The target is a HypC/HybG/HupF family chaperone from Nitrobacteraceae, a small protein that assists hydrogenase formation. Its site combines a largely nonpolar helical surface with the N-terminus, nearby strands and a proline-rich C-terminal loop.

Target sequence: MCLGLPMTIVETDGISALCVYRGEQRPVSVLLLSNPPVGAKVLVYIDTAIRLLDEDEARLIANAIEGLSAALDGEDCDRFFADLIDREPQLPEHLRSD

The starting design is a helical minibinder of 83 residues: SPRLMRNARKLLRIVEKLGNRAVKLLEKKDPKFAKFIRSEIKRLRKAVRRLEKAPGPSDAEIKSVIRDLVAFIRFLIELLYHN

Co-folded model of the target and the binder:
């Protein structure tokens, strides 16, 4: 199964958006989202945004995509996962009852 | 390829670290899900160990395990860092 890309909305009319990932722009359907603003991070499969991402999740996903590419090329991949390792993990709110 | 194997081992260490954090957070709240995560760590560890024991695993076999390891890391990102 294809993994989604964490893209950024550059412009939108609420139905379609121009989205960018790593400097490459392409049109993306945003019909499944409710008026996503310019600057929003979105998880995109093929040509469709399926959900919003917060900034931290988008960065961690983008880093993992780059780390996979480096690992498959036989290059050092450690730096791409450093931020992830150093973070404090948090479960969804309903599972965090301390 | 020794470089690919080194990367598989590094990624396994990351899987183990993040997966064990998830287990620690989930043990009391959802022990069945914690057991699932521990089982996935074990499966991925076994896959890497099998490659280490094999006489000359193909690059395709190693890359397949690398993809599995990163897929599980992405699963853990969504579990542990999604708000």
């Amino acid at each position: 199964m294809c993994l989604g890309l964490p893209m950024t909305i550059v412009e939108t009319d609420g139905i379609s958006a121009l989205c960018v990932y790593r400097g490459e722009q392409r049109p993306v359907s945003v019909l499944l989202l409710s008026n996503p603003p310019v600057g929003a991070k979105v998880l995109v499969y093929i040509d469709t945004a399926i959900r919003l991402l917060d900034e931290d999740e988008a960065r961690l996903i983008a880093n993992a995509i780059e780390g996979l590419s480096a690992a498959l090329d036989g290059e050092d991949c450690d730096r791409f996962f450093a931020d992830l390792i150093d973070r404090e993990p948090q479960l969804p709110e309903h599972l965090r009852s301390d | 390829s020794p470089r690919l194997m080194r990367n598989a081992r590094k990624l396994l260490r990351i899987v183990e670290k993040l997966g064990n954090r998830a287990v620690k957070l989930l043990e009391k709240k959802d022990p069945k899900f914690a057991k699932f995560i521990r089982s996935e760590i074990k499966r991925l560890r076994k896959a890497v160990r099998r490659l280490e024991k094999a006489p000359g695993p193909s690059d395709a076999e190693i890359k397949s395990v690398i993809r599995d390891l990163v897929a599980f890391i992405r699963f853990l990102i969504e579990l542990l860092y999604h708000n």

Nothing here was measured; both the structures and the effects on binding come from computational prediction. Each candidate is compared with the parent sequence, the best design up to that point.

With N7M and Y81K, the binder is predicted to bind much more weakly, and both changes are dropped. In the parent sequence, Asn7 hydrogen-bonds to the target backbone at Ala71 and Glu75, while Tyr81 lies against target Leu60, Leu84, Arg87 and Pro89. The candidate has no reliable docking position, and losing either the amide or the ring could be responsible.

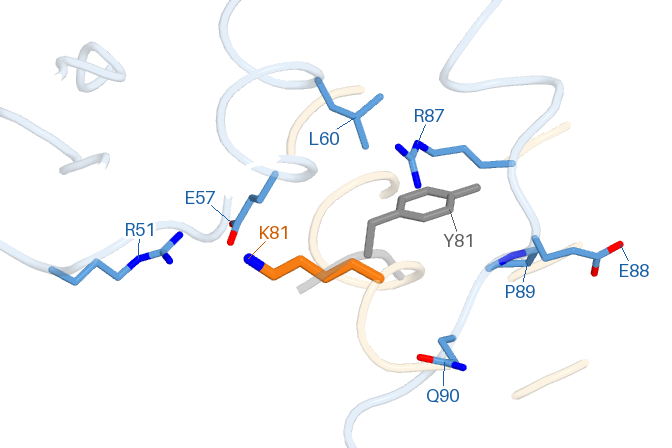
Y81K overlaid on the parent pose near target Leu60, Arg87 and Pro89, with the old side chain gray, the new one orange and target residues blue. Only one of the repeated predictions is pictured each time, with dashes for its possible hydrogen bonds; the description keeps to bonds found in a majority of the models.

I66Y with H82Y also gives much weaker predicted binding and is discarded. Binder Ile66 normally fits against target Ala71 and Leu72, and binder His82 against target Glu57. Tyrosine may be too bulky at either place, but the modelled complex is too uncertain to tell.

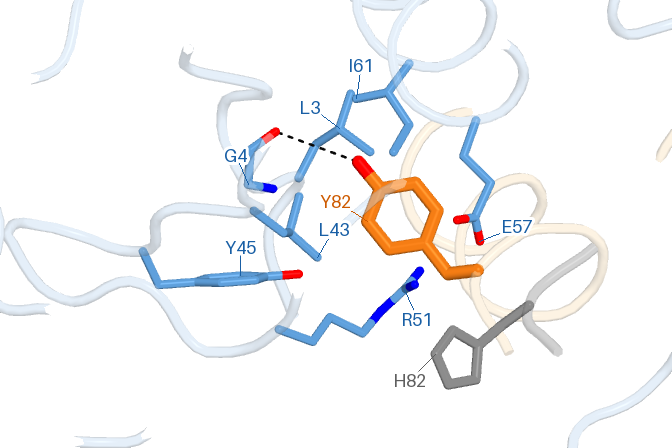
H82Y near target Tyr45, Arg51 and Glu57.

The candidate carrying R67I and R74I is predicted to bind more tightly and becomes the parent sequence. Both changes lie in the binder's third helix. Position 67 keeps its contact with target Leu72, whereas position 74 exchanges target Leu3 and a backbone hydrogen bond to Gly4 for Ile61 and Ala64. Binder Ile77 now reaches target Ile61 too. Isoleucine plausibly suits this nonpolar patch better than a charge that is costly to bury, although neither change is tested alone.

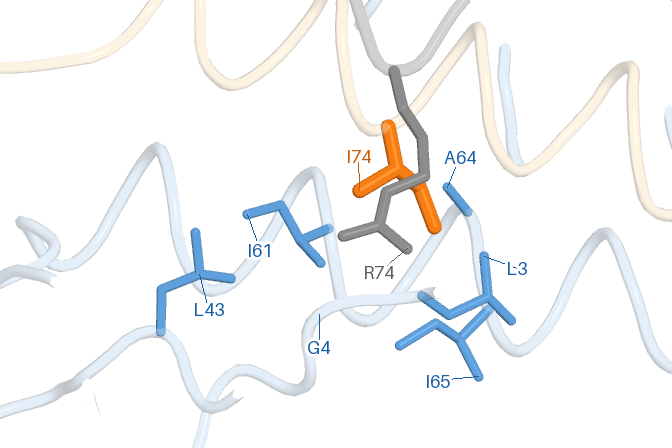
R74I among target Leu3, Gly4, Ile61 and Ala64.

R3K and A71M leave predicted binding about the same and are not retained. Lysine touches target Gly74 as arginine does. Methionine extends the binder's reach from target Met1 to Leu3, an extra contact with no evident benefit.

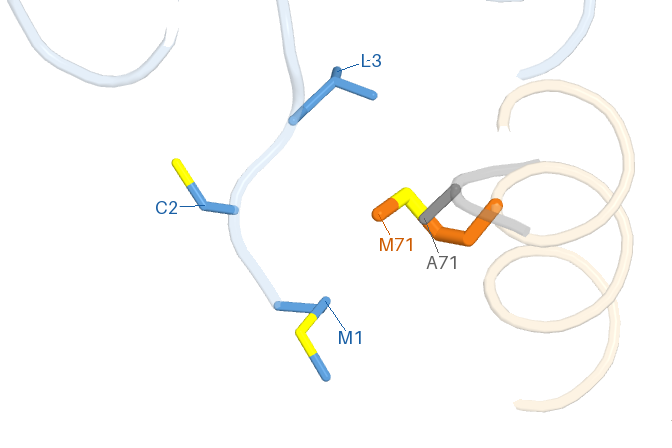
A71M beside target Met1, Cys2 and Leu3.

When I67Y joins L79V, the design is predicted to bind more tightly, and both changes are carried forward. Binder position 67 turns from target Leu72 to Leu3 and Leu68, so the broad ring may help by bridging the N-terminus and the helical surface. Binder Val79 only brushes target Gln90 and Pro92, where leucine had no persistent contact, but its contribution cannot be excluded.

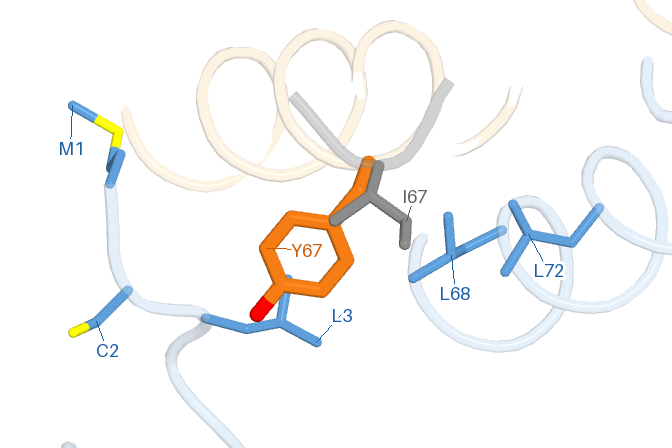
I67Y with target Leu3, Leu68 and Leu72.

Much weaker binding is predicted for N7R with I77R, so the parent sequence stands. The changes replace the binder's backbone-binding amide and an isoleucine that sits against target Leu60, Ile61 and Leu84. No dependable arrangement emerges, but a charge among those hydrocarbons is a likely liability, and arginine may be too long to reproduce the bonds of asparagine.

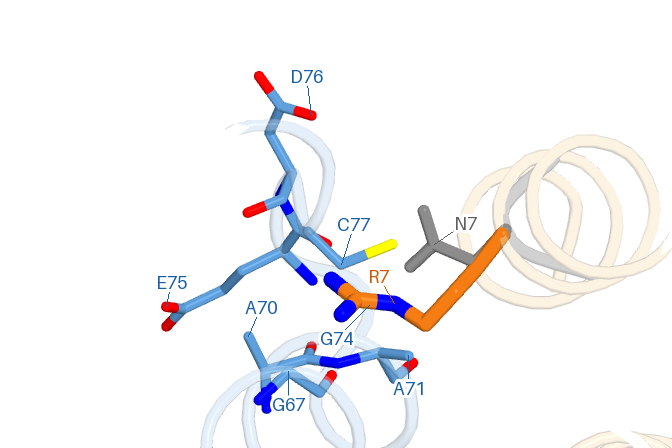
N7R overlaid on the parent pose near target Ala71 and Glu75.

Pairing R3K with Y81F makes little difference to predicted affinity, and neither is kept. Binder Lys3 lacks arginine's hydrogen bond to the backbone of target Gly74. Binder Phe81 loses one to target Arg87 but preserves the ring's packing and adds target Glu88, suggesting that the hydroxyl is dispensable.

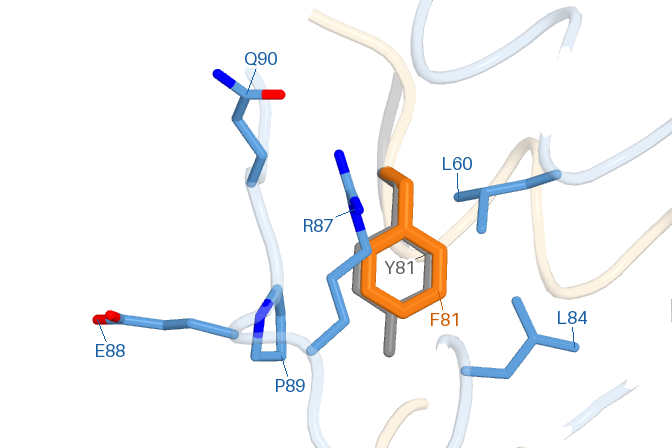
Y81F among target Leu60, Leu84, Arg87 and Pro89.

A candidate with N7W and H82Y is predicted to bind much more weakly and is set aside. It cannot be placed with confidence, whereas the parent sequence uses Asn7 to bond to the target backbone and His82 to bond to target Arg51. Every replacement of binder Asn7 so far accompanies a large loss, but so does each appearance of H82Y, leaving the cause unresolved.

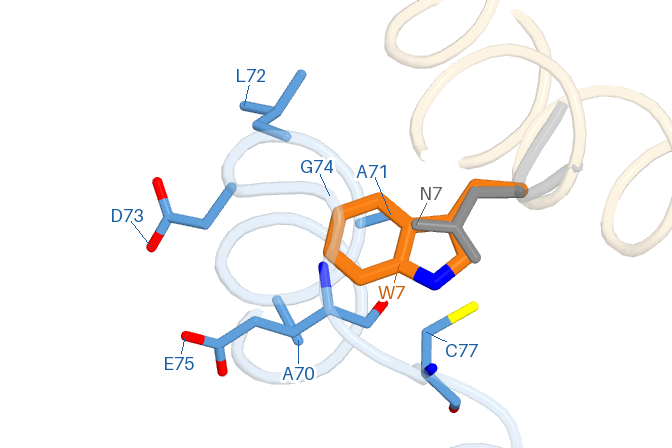
N7W overlaid on the parent pose near target Ala71, Gly74 and Glu75.

L11V and I77K together weaken predicted binding greatly and are rejected. The shorter Val11 in the binder's first helix keeps target Cys77 but loses Phe81. Binder Lys77 keeps target Leu84 but loses Leu60 and Ile61. The binder also shifts, giving up contacts near its own N-terminus, as might follow from loosening the nonpolar fit of two helices at once.

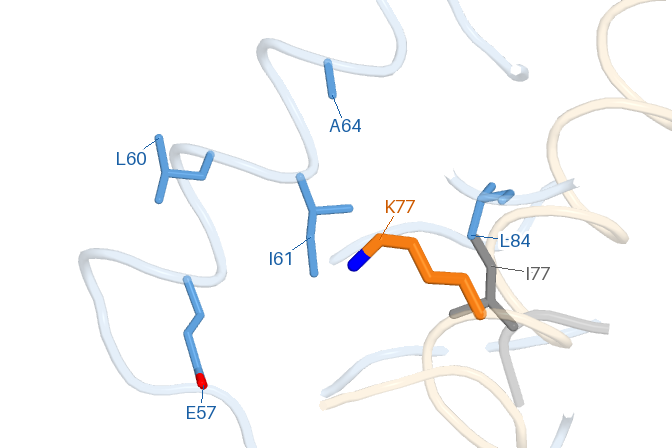
I77K near target Leu60, Ile61 and Leu84.

With K63L and I77L, predicted binding is essentially unchanged, and the parent sequence stays. Binder position 63 still meets target Leu72, and leucine at 77 covers target Leu60, Ile61 and Leu84 just as isoleucine does. Nonpolar character appears to matter more here than the position of the branch.

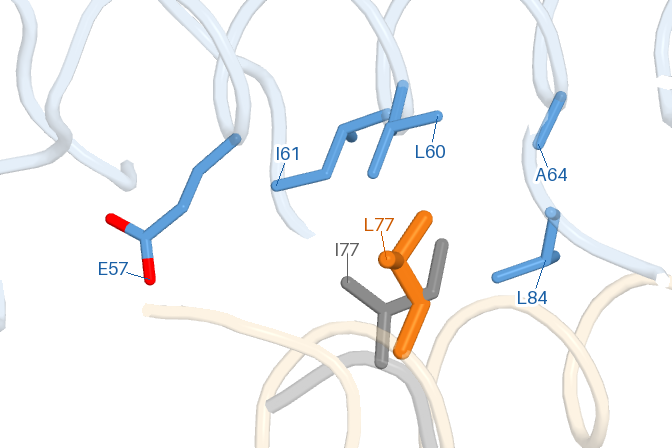
I77L near target Leu60, Ile61 and Leu84.

L4W with K10H is likewise neutral in the prediction and is not adopted. Tryptophan loses the contact with target Leu72, and histidine gives up salt bridges to target Asp76 and Asp78 while still touching the latter. These interactions seem to contribute little, perhaps because water competes well for the charged groups.

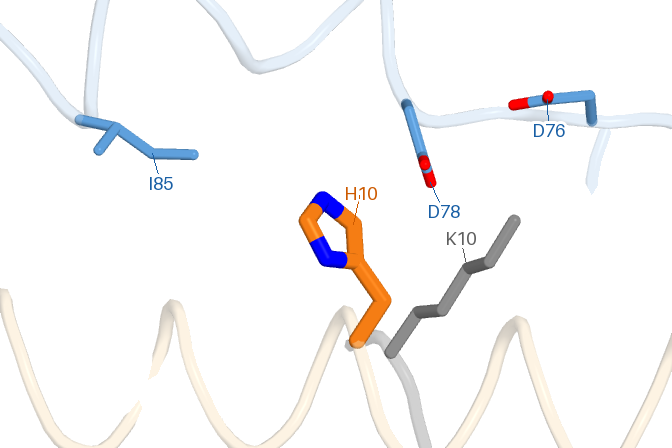
K10H beside target Asp76 and Asp78.

The L4M and H82R candidate is predicted to bind about as tightly as the parent sequence, which remains in place. Binder Met4 only grazes the region around target Leu72. Binder Arg82 replaces a hydrogen bond to target Arg51 with a close approach of two positive charges, apparently tolerable at this end of the chain.

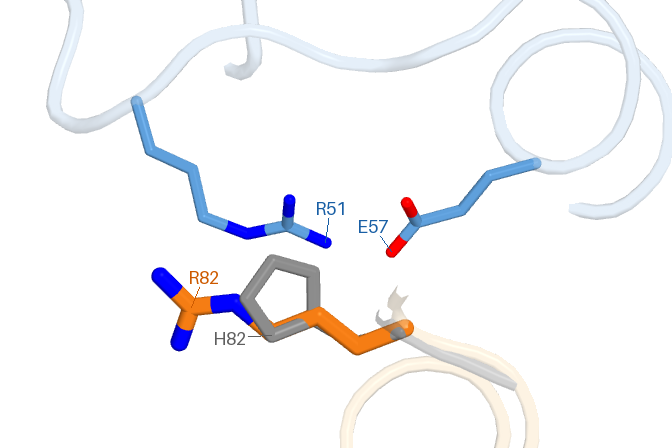
H82R with target Arg51 and Glu57.

No clear shift in predicted affinity follows K17L and E78Q, and neither is taken up. Binder Leu17 makes only slight contact with target Ile85. Binder Gln78 trades a salt bridge with target Arg51 for a hydrogen bond and removes a negative charge near target Glu57, effects that may offset each other.

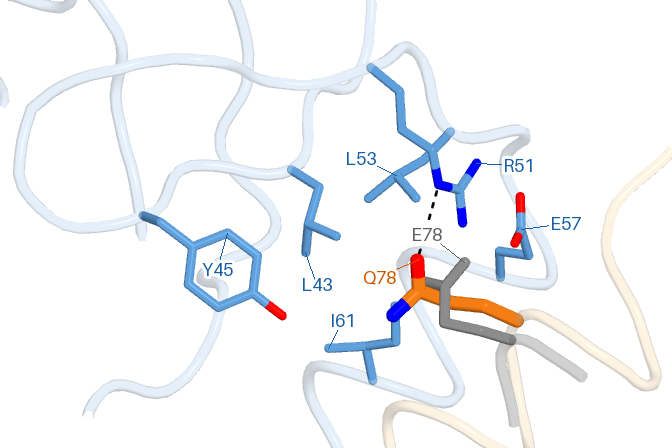
E78Q near target Leu43, Arg51 and Glu57.

S64E combined with Y81F leaves modelled binding much as it was, so the parent sequence holds. Neither serine nor glutamate at binder position 64 engages the target steadily. Phenylalanine again maintains the packing at binder position 81 without the hydrogen bond to target Arg87.

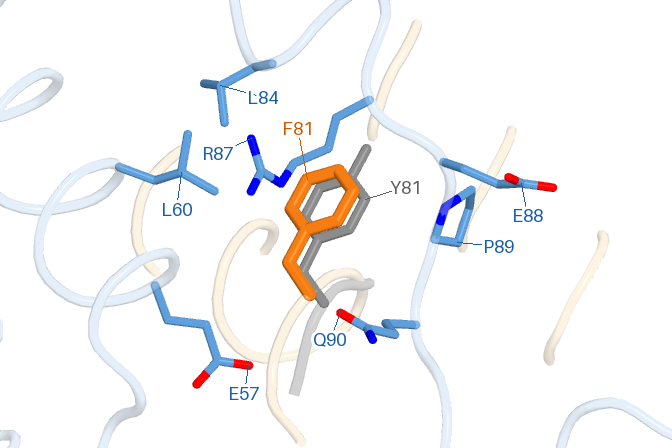
Y81F with target Leu60, Leu84, Glu88 and Pro89.

For R21K with L80K, predicted binding is again similar, and the changes are left behind. Neither lysine holds a lasting contact. The binder thus loses its position 21 hydrogen bonds to the backbone of target Ile85 and Arg87, along with position 80 contacts to target Pro89 and Gln90. The contacts do not explain why this costs so little.

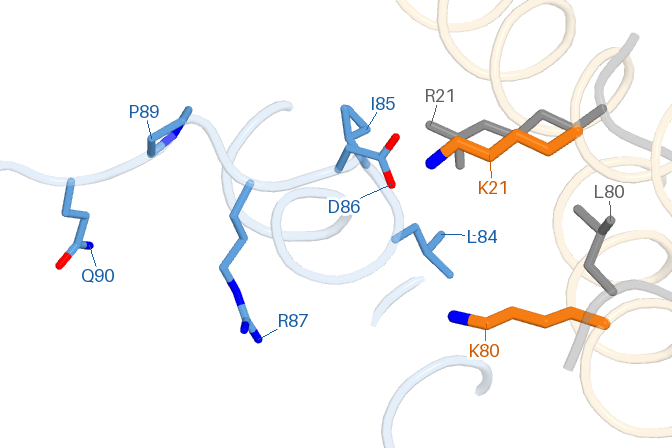
R21K and L80K near target Ile85, Arg87, Pro89 and Gln90.

F72V and V79N yield a candidate predicted to bind more tightly, and it becomes the parent sequence. Local contacts offer no explanation: binder position 72 loses target Met1, and Asn79, like valine, only skims target Gln90 and Pro92. Elsewhere, binder Leu25, Lys29 and Asp30 gain contacts with target Gln90, Leu91 and Leu95, respectively. The pair may act indirectly, by adjusting how the binder meets the target's C-terminal loop.

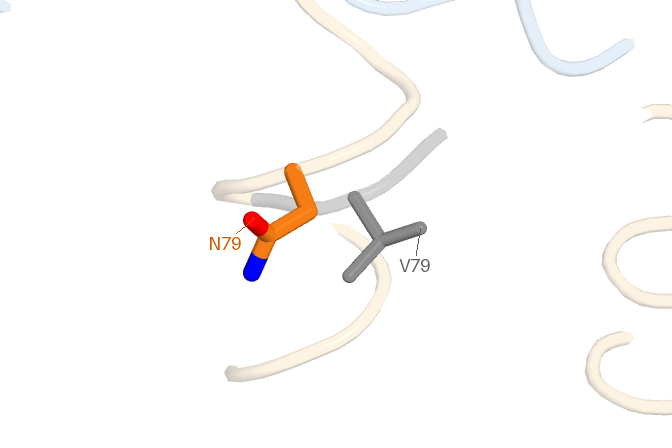
V79N, with no target residue close enough to be drawn.

Predicted affinity holds level with I77M and E78Q, which are not carried forward. Methionine contacts target Leu60, Ile61 and Leu84, consistent with a patch that accepts several nonpolar shapes. Glutamine keeps target Leu43 but loses the interactions with Tyr45 and Arg51, without an evident net penalty.

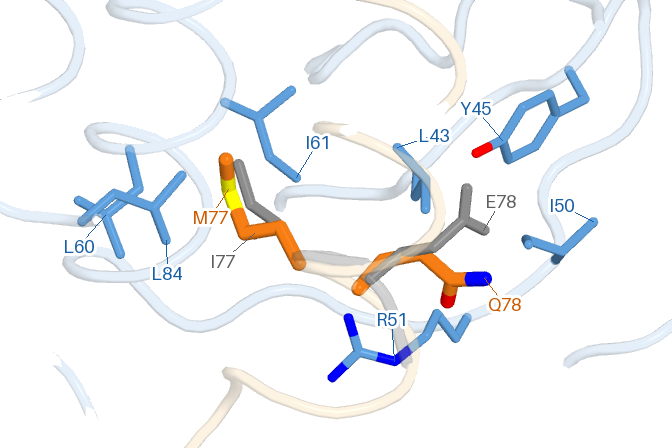
I77M and E78Q with target Leu43, Tyr45, Leu60, Ile61 and Leu84.

Y67I with A71N is expected to bind comparably, and the parent sequence is retained. Binder Ile67 returns to target Leu72, leaving Met1, Leu3 and Leu68, while binder Asn71 scarcely reaches the target's N-terminus. This tolerated reversal cautions against crediting tyrosine alone for the earlier gain.

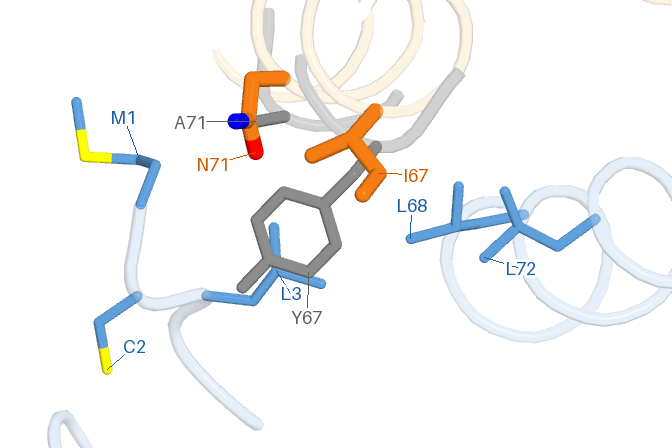
Y67I and A71N near target Met1, Leu3, Leu68 and Leu72.

The best design overall carries R67Y, F72V, R74I and L79N relative to the start. It is predicted to bind much more tightly than the starting design, with a confidently modelled interface.

Its sequence is: SPRLMRNARKLLRIVEKLGNRAVKLLEKKDPKFAKFIRSEIKRLRKAVRRLEKAPGPSDAEIKSVIYDLVAVIIFLIENLYHN

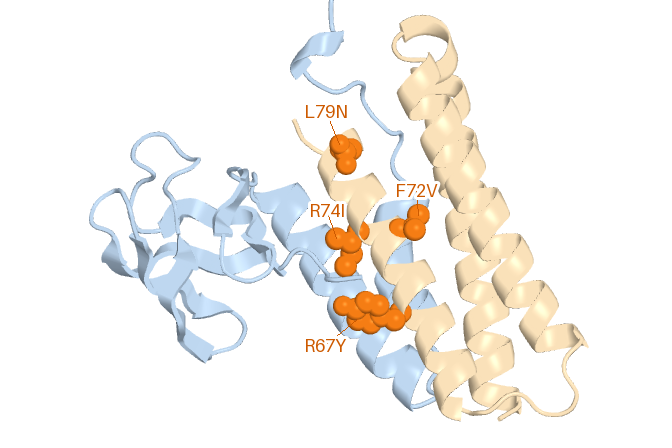
The final complex, with the target pale blue, the binder pale orange and side chains that differ from the start as orange spheres.

The predictions favor a binder that covers the target's helical surface with nonpolar side chains. On the binder's third helix, that means isoleucine at 74 against target Ile61 and Ala64, and isoleucine, leucine or methionine at 77 against target Leu60, Ile61 and Leu84. Tyrosine or isoleucine serves at binder position 67, and tyrosine or phenylalanine at 81. On the first helix, they favor keeping Leu11 against target Phe81 and Asn7 bonded to the target backbone. Binder Val72 and Asn79 are favored as a pair, despite little direct contact.

Several polar contacts, including those from binder positions 3, 10, 21 and 78, appear replaceable. The changes to avoid in the binder are a positive charge at 77 or 81, replacement of Asn7, a shorter side chain at 11, and tyrosine at 66 or 82. Each of these warnings is an inference from paired changes, so some may reflect the partner instead.